The site on this target, an NYN domain-containing protein from Dehalococcoides mccartyi, poses a problem of mixed chemistry. Its helices expose hydrophobic side chains right beside acidic ones, while the neighboring strands offer basic and polar groups. A binder has to cover the nonpolar surface while accommodating the charges around it.

Target sequence: MMSGVLSSTRNVYTKVMVFIDAGYLKSSLESYHMGGIIDYSKIIEKLVNGRQLLRTYYYTAKIEKPPTPLWERLQQEQQRLFSSIAHQPYMEVRLGRLQFTKDGEAHQKGVDVLIAIDMLRFAIKHNYDTAILLSGDGDFADIIRMVKDEGRLVEIATFDGSKSFALQSSCDVCTEITKEWLKDCHK

Starting design, a 67-residue minibinder: SDDDDDDSSSSILLSYLQSLLIVIRFVLRKYFKDDDDDDDDEEEAEEANAAIAELISLFASDFLSSQ

Folding the sequences together gives this model.
């Protein structure tokens, strides 16, 4: 009955920070055909589950040098998204950069490193009790173990199409976000 | 006993060094992949070095404050 004991002893002063890989979140919702209909703040509220949300960090890759008119339009859409997020309470945007390969593919650079630095920096400084990481990247397993070694708790939220044993085995709680889980997160 | 302080200090230092190696490996893995004929290697190296320097500073500060 450990989950029942944890629920009954949780107090509203547990300080939570949320770390979101925005590319992962967007791609995962699009794979569910739910792009545009989900309220991100409801996802966060549900994950935080009545604890004290200190801040949500939203990590994305900035389009700085769009190589085509299509990417110029995507850059303008991204700027509107940043403005919308900046007006949300307790949210902060952190930016890596978007790199284009010779084949024309776009790759995020710096996003995962920014996440890792912030999770570790705030853990070492004791700014939060619990980190919630929304990512499917198993490379974070070592970072998660280091945060736990600092005496913090780590919860992971992943989509059911993105399974990583390393990620699931390193965290204290792993939440699987399914279409059913998302039904009460509509706009 | 007579060795407690030395053993404790050595264990803490080793733990910080191991943590640094883990984060350095993570940073290098994220910035350096076998995919580049382009000219971004210098920019990636600068970004990786800045991230590693920030992490070194963070862990060094934490280690020193724990002494």
């Amino acid at each position: 009955m450990m989950s029942g004991v944890l629920s009954s002893t949780r107090n509203v002063y547990t300080k939570v920070m949320v770390f979101i890989d925005a590319g992962y979140l967007k791609s995962s919702l699009e794979s569910y055909h739910m792009g545009g209909i989900i309220d991100y703040s409801k996802i966060i509220e549900k994950l935080v589950n009545g604890r004290q949300l200190l801040r949500t960090y939203y990590y994305t890759a900035k389009i700085e040098k769009p190589p085509t008119p299509l990417w110029e339009r995507l850059q303008q859409e991204q700027q509107r998204l940043f403005s919308s997020i900046a007006h949300q309470p307790y949210m902060e945007v952190r930016l890596g950069r978007l790199q284009f390969t010779k084949d024309g593919e776009a790759h995020q650079k710096g996003v995962d490193v920014l996440i890792a630095i912030d999770m570790l920096r705030f853990a070492i400084k004791h700014n939060y009790d619990t980190a919630i990481l929304l990512s499917g990247d198993g490379d974070f397993a070592d970072i998660i173990r280091m945060v736990k070694d600092e005496g913090r708790l780590v919860e992971i939220a992943t989509f059911d199409g993105s399974k990583s044993f390393a990620l699931q085995s390193s965290c204290d709680v792993c939440t699987e976000i399914t279409k059913e889980w998302l039904k009460d997160c509509h706009k | 006993s007579d060795d407690d302080d030395d053993d404790s200090s050595s264990s803490i230092l080793l733990s910080y060094l191991q943590s640094l190696l883990i984060v350095i490996r993570f940073v290098l893995r994220k910035y350096f992949k076998d995919d580049d004929d382009d000219d971004d290697d210098e920019e990636e190296a600068e970004e990786a070095n800045a991230a590693i320097a920030e992490l070194i500073s963070l862990f060094a500060s934490d280690f020193l404050s724990s002494q």

All structures and outcomes here are predictions from a structural model, plausible but not verified by measurement. Each mutant is compared with the reference, the best design up to that point, and every mutation is in the binder.

At the start, the binder's first helix sets Phe26 among the target's Asp112, Val113, Ala116, Asp139, Phe140 and Ile143, with binder Arg25, Arg29 and Lys30 pairing with nearby aspartates. The second helix presents acidic residues to the target's strands, and Leu55, Leu58 and Phe59 to its helices.

With Glu47→Arg, Leu55→His and Leu58→Val, the modelled complex seems more loosely bound. Position 47 trades a salt bridge with the target's Arg97 for a like-charge encounter. His55 still meets target Ile117, but the shorter Val58 no longer reaches target Arg121 and Ile124, and the binder shifts. Both the charge reversal and the lost packing plausibly contribute. The starting design remains the reference.

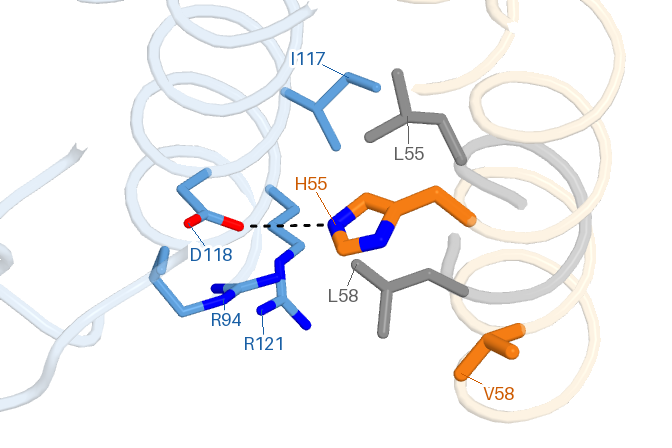
Leu58→Val and Leu55→His near target Arg94, Ile117, Asp118 and Arg121, with the old binder overlaid on the new pose, old side chains gray, new ones orange and target residues blue. The close-ups each come from a single predicted structure, whose polar contacts are dashed; only those that persist from model to model count as bonds in the text.

The predicted effect of Glu43→Arg and Asp62→Ser on binding is favorable. Arg43 gives up a salt bridge with target Arg97, staying against it despite their shared charge, and forms one with target Glu64. Ser62 only grazes target Ile124, but removes a carboxylate that sat close to target Glu150. The new ion pair, the relieved repulsion or both may be responsible. Both mutations enter the reference.

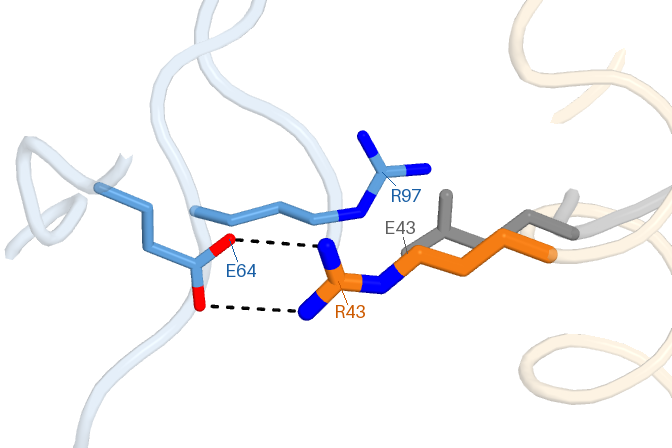
Glu43→Arg with target Glu64 and Arg97.

The binder with Phe26→Trp, Tyr31→Arg and Ser62→Ile is expected to bind far less avidly than the reference. The model cannot place it reliably, so only the former contacts are informative. Tryptophan may fit poorly in the space Phe26 occupied, and arginine replaces a ring that rested on target Gly110 and Val113. Position 62 had little contact to lose. The mutant is discarded.

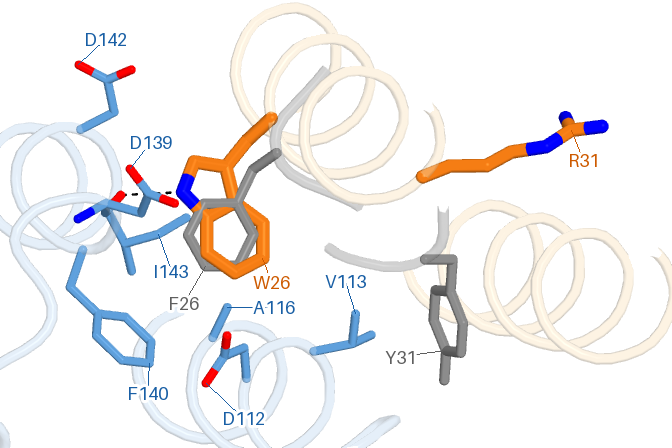
Phe26→Trp and Tyr31→Arg with target Asp112, Val113, Ala116, Asp139, Phe140 and Ile143.

Ile22→Ala, Phe26→Ile, Asp37→Tyr and Asp40→Leu together amount to a large predicted loss for binding. No dependable arrangement emerges. Alanine shortens a side chain that lay against target Asp142 and Met146, and isoleucine lacks the reach and flat face of Phe26. Leucine cannot reproduce the polar bonds of Asp40 to target Arg97 and Gln99, while Asp37 had no lasting contact. The causes cannot be separated, and the reference stands.

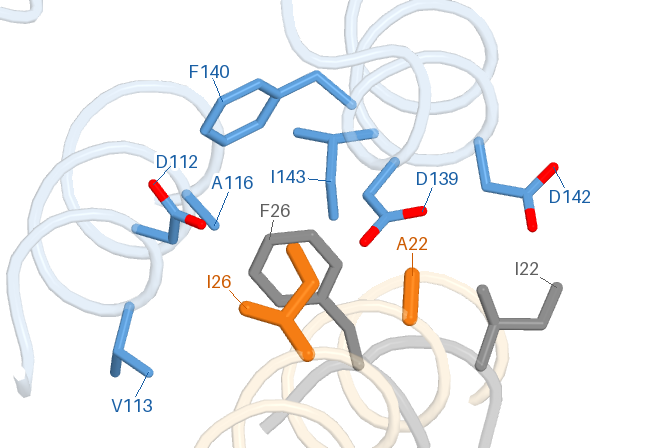
Phe26→Ile and Ile22→Ala with target Val113, Ala116, Phe140, Asp142 and Ile143.

With Arg29→Lys, Asp40→His and Glu44→Asn, the predicted complex seems more tightly bound. Lys29 preserves the salt bridge to target Asp139 and also lies against that residue. His40 rests on target Gln99 and hydrogen-bonds to the backbone of target Phe100, while Asn44 hydrogen-bonds to target Arg97 and Gln99. The former salt bridges from positions 40 and 44, to target Arg97 and Lys109 respectively, disappear, suggesting that well-placed neutral groups can serve this strand as well as charges. The mutant becomes the reference.

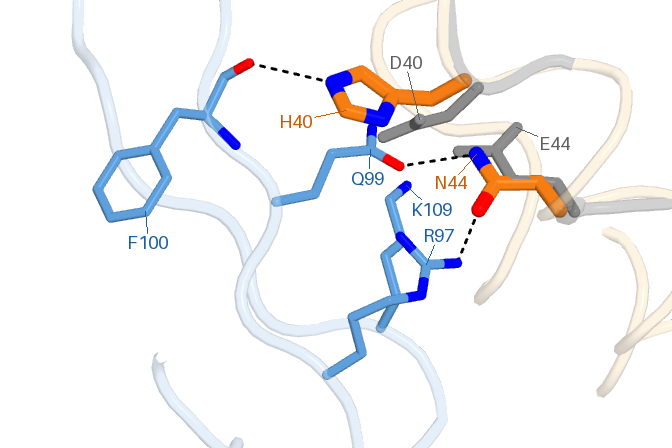
Glu44→Asn and Asp40→His with target Arg97, Gln99, Phe100 and Lys109.

Val27→Ala, Asp34→Leu and Asp37→Pro are computed to be unfavorable. Ala27 still touches target Val113, and neither loop residue had a substantial contact. However, binder Asp38 and Asp39 now engage the target's strands, while His40 loses its hold on target Gln99 and Phe100. A rearranged loop, perhaps constrained by proline, may displace the histidine. None of these mutations is kept.

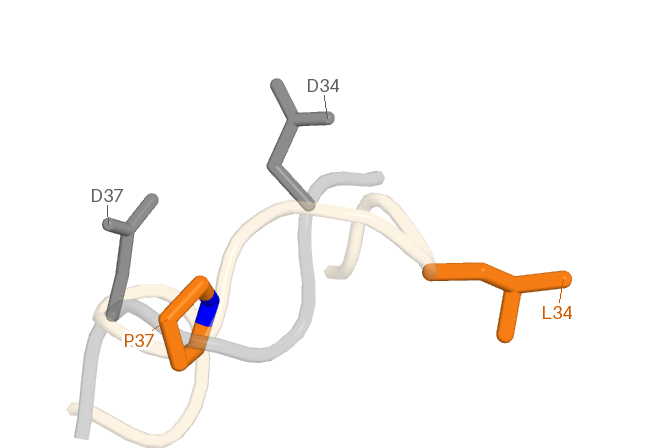
Asp37→Pro and Asp34→Leu, with the old binder overlaid on the new pose and no target residue close enough to draw.

The binder with Ser19→Lys and His40→Asn should, by prediction, bind about as avidly as the reference. Lys19 makes fuller contact with target Met146 than serine did. Asn40 stays against target Gln99 but drops the backbone bond to target Phe100, and binder Asp35 picks up target Lys109. These changes may offset one another, and the reference is retained.

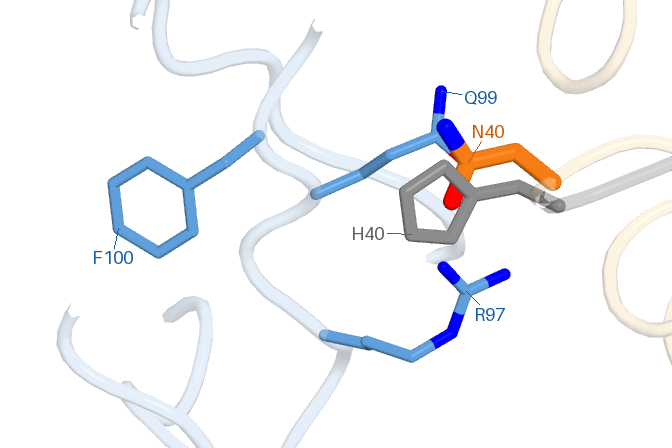
His40→Asn with target Arg97, Gln99 and Phe100.

In the model, Lys29→Asn with Lys30→Gly makes little difference to binding. Yet Lys29 loses its salt bridge to target Asp139, and Lys30 its bridges to target Asp112, Asp137 and Asp139. Binder Lys33 now pairs with target Asp139, which may compensate in part, but the contacts do not fully explain the tolerance. Both lysines stay in the reference.

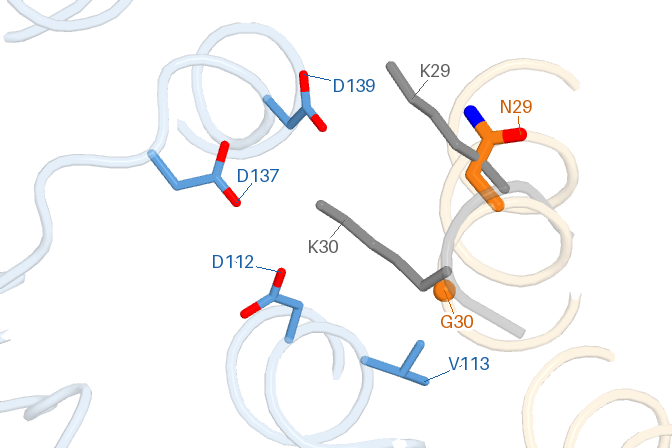
Lys30→Gly and Lys29→Asn with target Asp112, Val113, Asp137 and Asp139.

With Glu47→Tyr and Leu58→Asp, the modelled complex seems much more loosely bound. Tyr47 replaces the salt bridge to target Arg97 with a hydrogen bond and side-chain contact, and binder Arg43 loses both target Glu64 and Arg97. Leu58 had covered target Leu120, Arg121 and Ile124, whereas Asp58 merely brushes target Ile117 and Arg121. A short carboxylate probably suits this largely nonpolar surface poorly, even with an arginine nearby. The mutant is set aside.

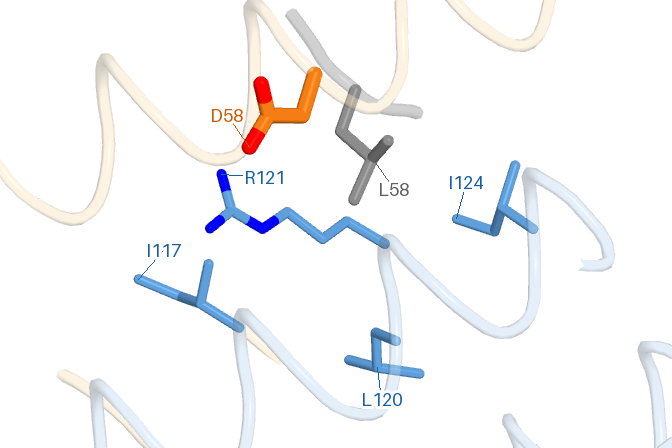
Leu58→Asp with target Ile117, Leu120, Arg121 and Ile124.

The predicted effect of Lys30→Leu, Asp37→Gly, Glu47→Ala and Leu58→Phe is strongly unfavorable. The binder's position becomes uncertain. Leucine puts a nonpolar group where Lys30 met the target's aspartates, alanine cannot pair with target Arg97, and phenylalanine may be the wrong shape for the Leu58 site. Asp37 only skimmed target Thr101. Since glycine was tolerated at position 30, losing that charge is unlikely to be the whole explanation. The reference is unchanged.

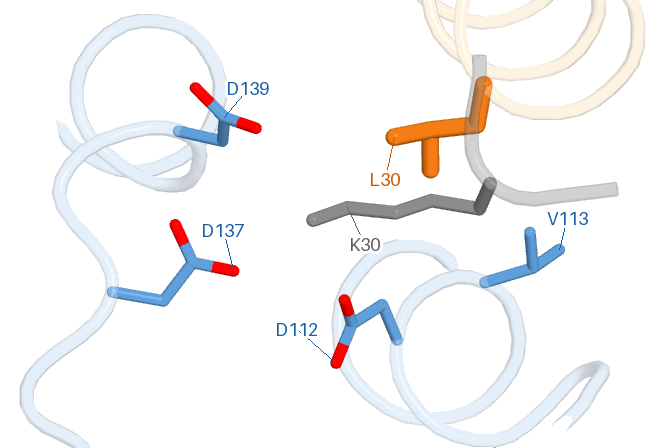
Lys30→Leu with target Asp112, Val113, Asp137 and Asp139.

The binder with Phe26→Glu, Lys30→Asn and Tyr31→Trp is expected to bind much less avidly than the reference. Its placement is unresolved. Glutamate would bring negative charge into a partly hydrophobic site bordered by target Asp112 and Asp139, just as the countercharge of Lys30 is removed. Tryptophan may also disturb the fit of Tyr31 against target Lys109, Gly110 and Val113. These mutations are dropped.

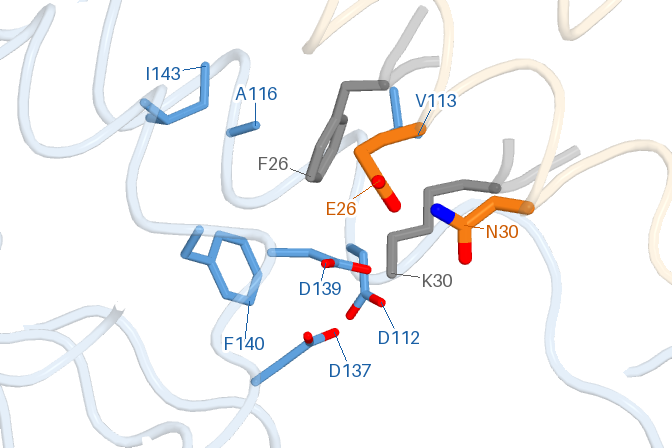
Lys30→Asn and Phe26→Glu with target Asp112, Val113, Ala116, Asp137, Asp139, Phe140 and Ile143.

Asp2→Gly, Tyr16→Lys, Val23→Ala and Lys33→Glu add up to a predicted gain for binding. Lys16 forms a salt bridge with target Glu150, where tyrosine had no stable partner. Ala23 keeps contact with target Met146, which binder Ser19 now also engages. Gly2 and Glu33 make no persistent contact, although binder Asp34 now pairs with target Lys109, and Phe59 moves from target Ile124 to Leu120. The Lys16 bridge is an attractive explanation, but no mutant isolates it. All four mutations are carried forward.

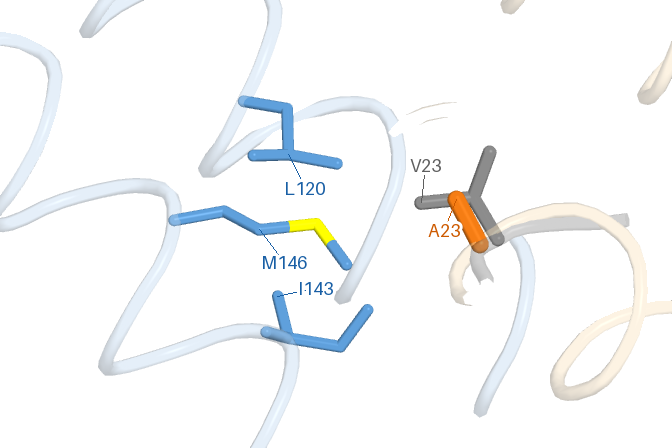
Val23→Ala with target Leu120, Ile143 and Met146.

With Ile22→Arg, Phe26→Val and Arg43→Gln, the predicted complex seems more loosely bound. Arg22 gains a salt bridge to target Asp142 but leaves target Met146, and Gln43 loses the bridge to target Glu64. Val26 touches only target Asp139, giving up the hydrophobic contacts of the ring. The new ion pair apparently cannot make up for these losses, and the reference holds.

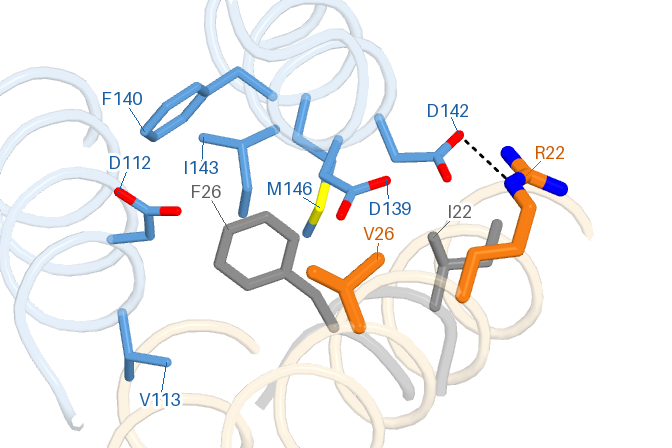
Phe26→Val and Ile22→Arg with target Val113, Asp139, Phe140, Asp142, Ile143 and Met146.

Lys30→Gln, Glu54→Ala and Leu55→Glu are computed to be highly unfavorable. The model finds no trustworthy binding arrangement. The mutations remove the charges that paired Lys30 with the target's aspartates and Glu54 with target Arg121, and put a carboxylate where Leu55 met target Ile117. Weakening both helices at once may account for the result. The mutant is not retained.

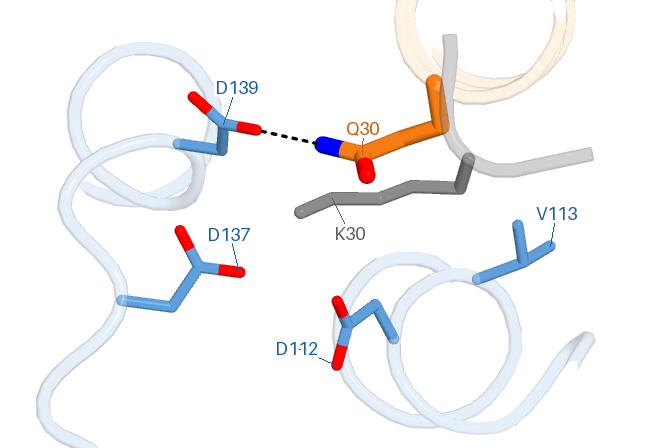
Lys30→Gln with target Asp112, Val113, Asp137 and Asp139.

The binder with Asp34→Gly and Ala51→Ser is predicted to bind roughly as avidly as the reference. Gly34 forfeits a hydrogen bond to target His107 and a salt bridge to target Lys109. Ser51, like alanine, only grazes target Val113 and Ile117. The loop's polar contacts probably contribute little, as is common for flexible, solvent-exposed pairs. The reference is kept.

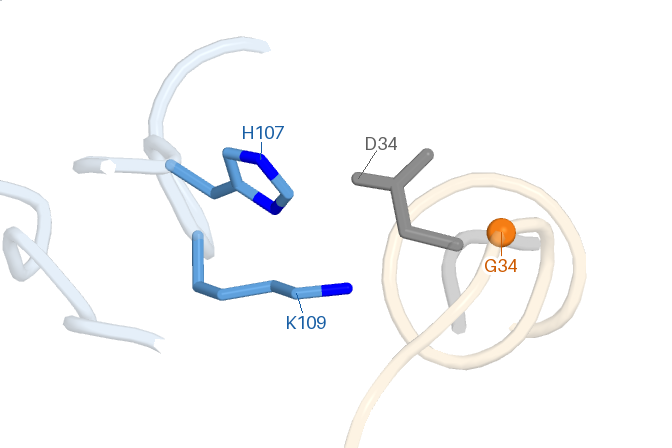
Asp34→Gly with target His107 and Lys109.

By the model's estimate, Phe26→Asn with Glu54→Ile is a major loss for binding. Asn26 retains only target Asp139, and binder Ser19 and Ile22 come away from target Met146. Ile54 abandons the salt bridge to target Arg121 for a glancing contact with target Ile117. A small polar side chain probably cannot fill the site that the ring occupied, although the lost ion pair may also matter. Neither mutation is adopted.

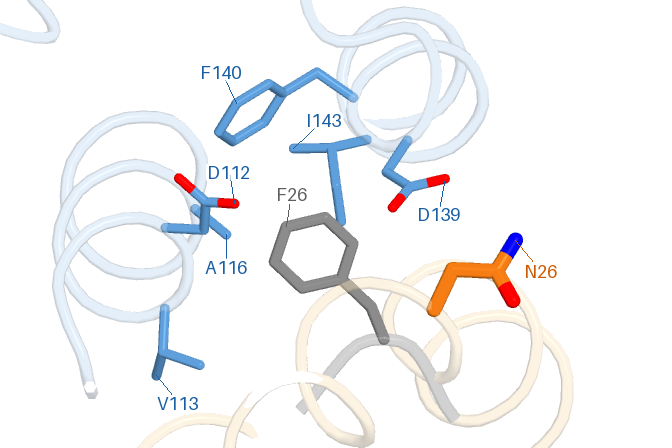
Phe26→Asn with target Asp112, Val113, Ala116, Asp139, Phe140 and Ile143.

The best design overall carries Asp2→Gly, Tyr16→Lys, Val23→Ala, Arg29→Lys, Lys33→Glu, Asp40→His, Glu43→Arg, Glu44→Asn and Asp62→Ser. Its interface is modelled with confidence, and its predicted binding is far better than that of the starting design.

Final design: SGDDDDDSSSSILLSKLQSLLIAIRFVLKKYFEDDDDDDHDERNAEEANAAIAELISLFASSFLSSQ

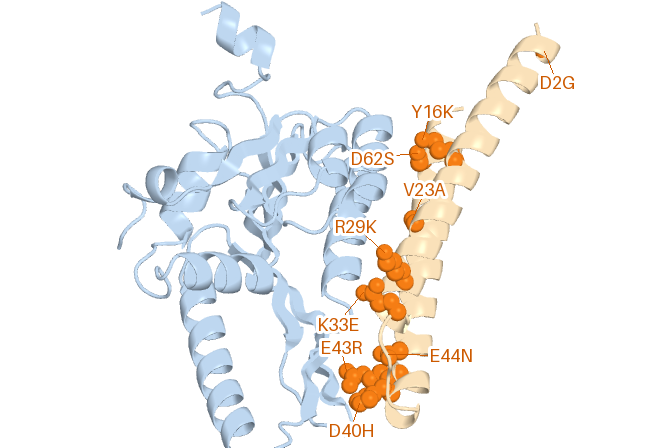
The final complex, with the target pale blue, the binder pale orange and side chains that differ from the start shown as orange spheres.

The predictions favor a hydrophobic center with a chemically matched rim, though mutations always came in groups and individual roles are inferred. The clearest preference is for phenylalanine at binder position 26, against target Val113, Ala116, Phe140 and Ile143, since every mutant with a larger, smaller or charged substitute fares worse. Around it, the favored binder has Ile22 on target Met146, Tyr31 on target Val113, and Leu55, Leu58 and Phe59 along the target helix bearing Ile117, Leu120 and Arg121.

At the rim, the predictions favor basic binder residues facing the target's acids: Lys16 for Glu150, Arg25 for Asp142, Arg43 for Glu64, and Lys29 and Lys30 for the cluster around Asp139, although that lysine pair can be replaced in at least one context. Binder Glu47 and Glu54 suit target Arg97 and Arg121, and hydrogen-bonding side chains at positions 40 and 44 suit the strand around target Gln99. The salt bridge from binder Asp34 appears dispensable. The features to avoid are carboxylates at binder positions 26, 55 and 58, an acid at position 62 beside target Glu150, and the sacrifice of central packing for an extra ion pair.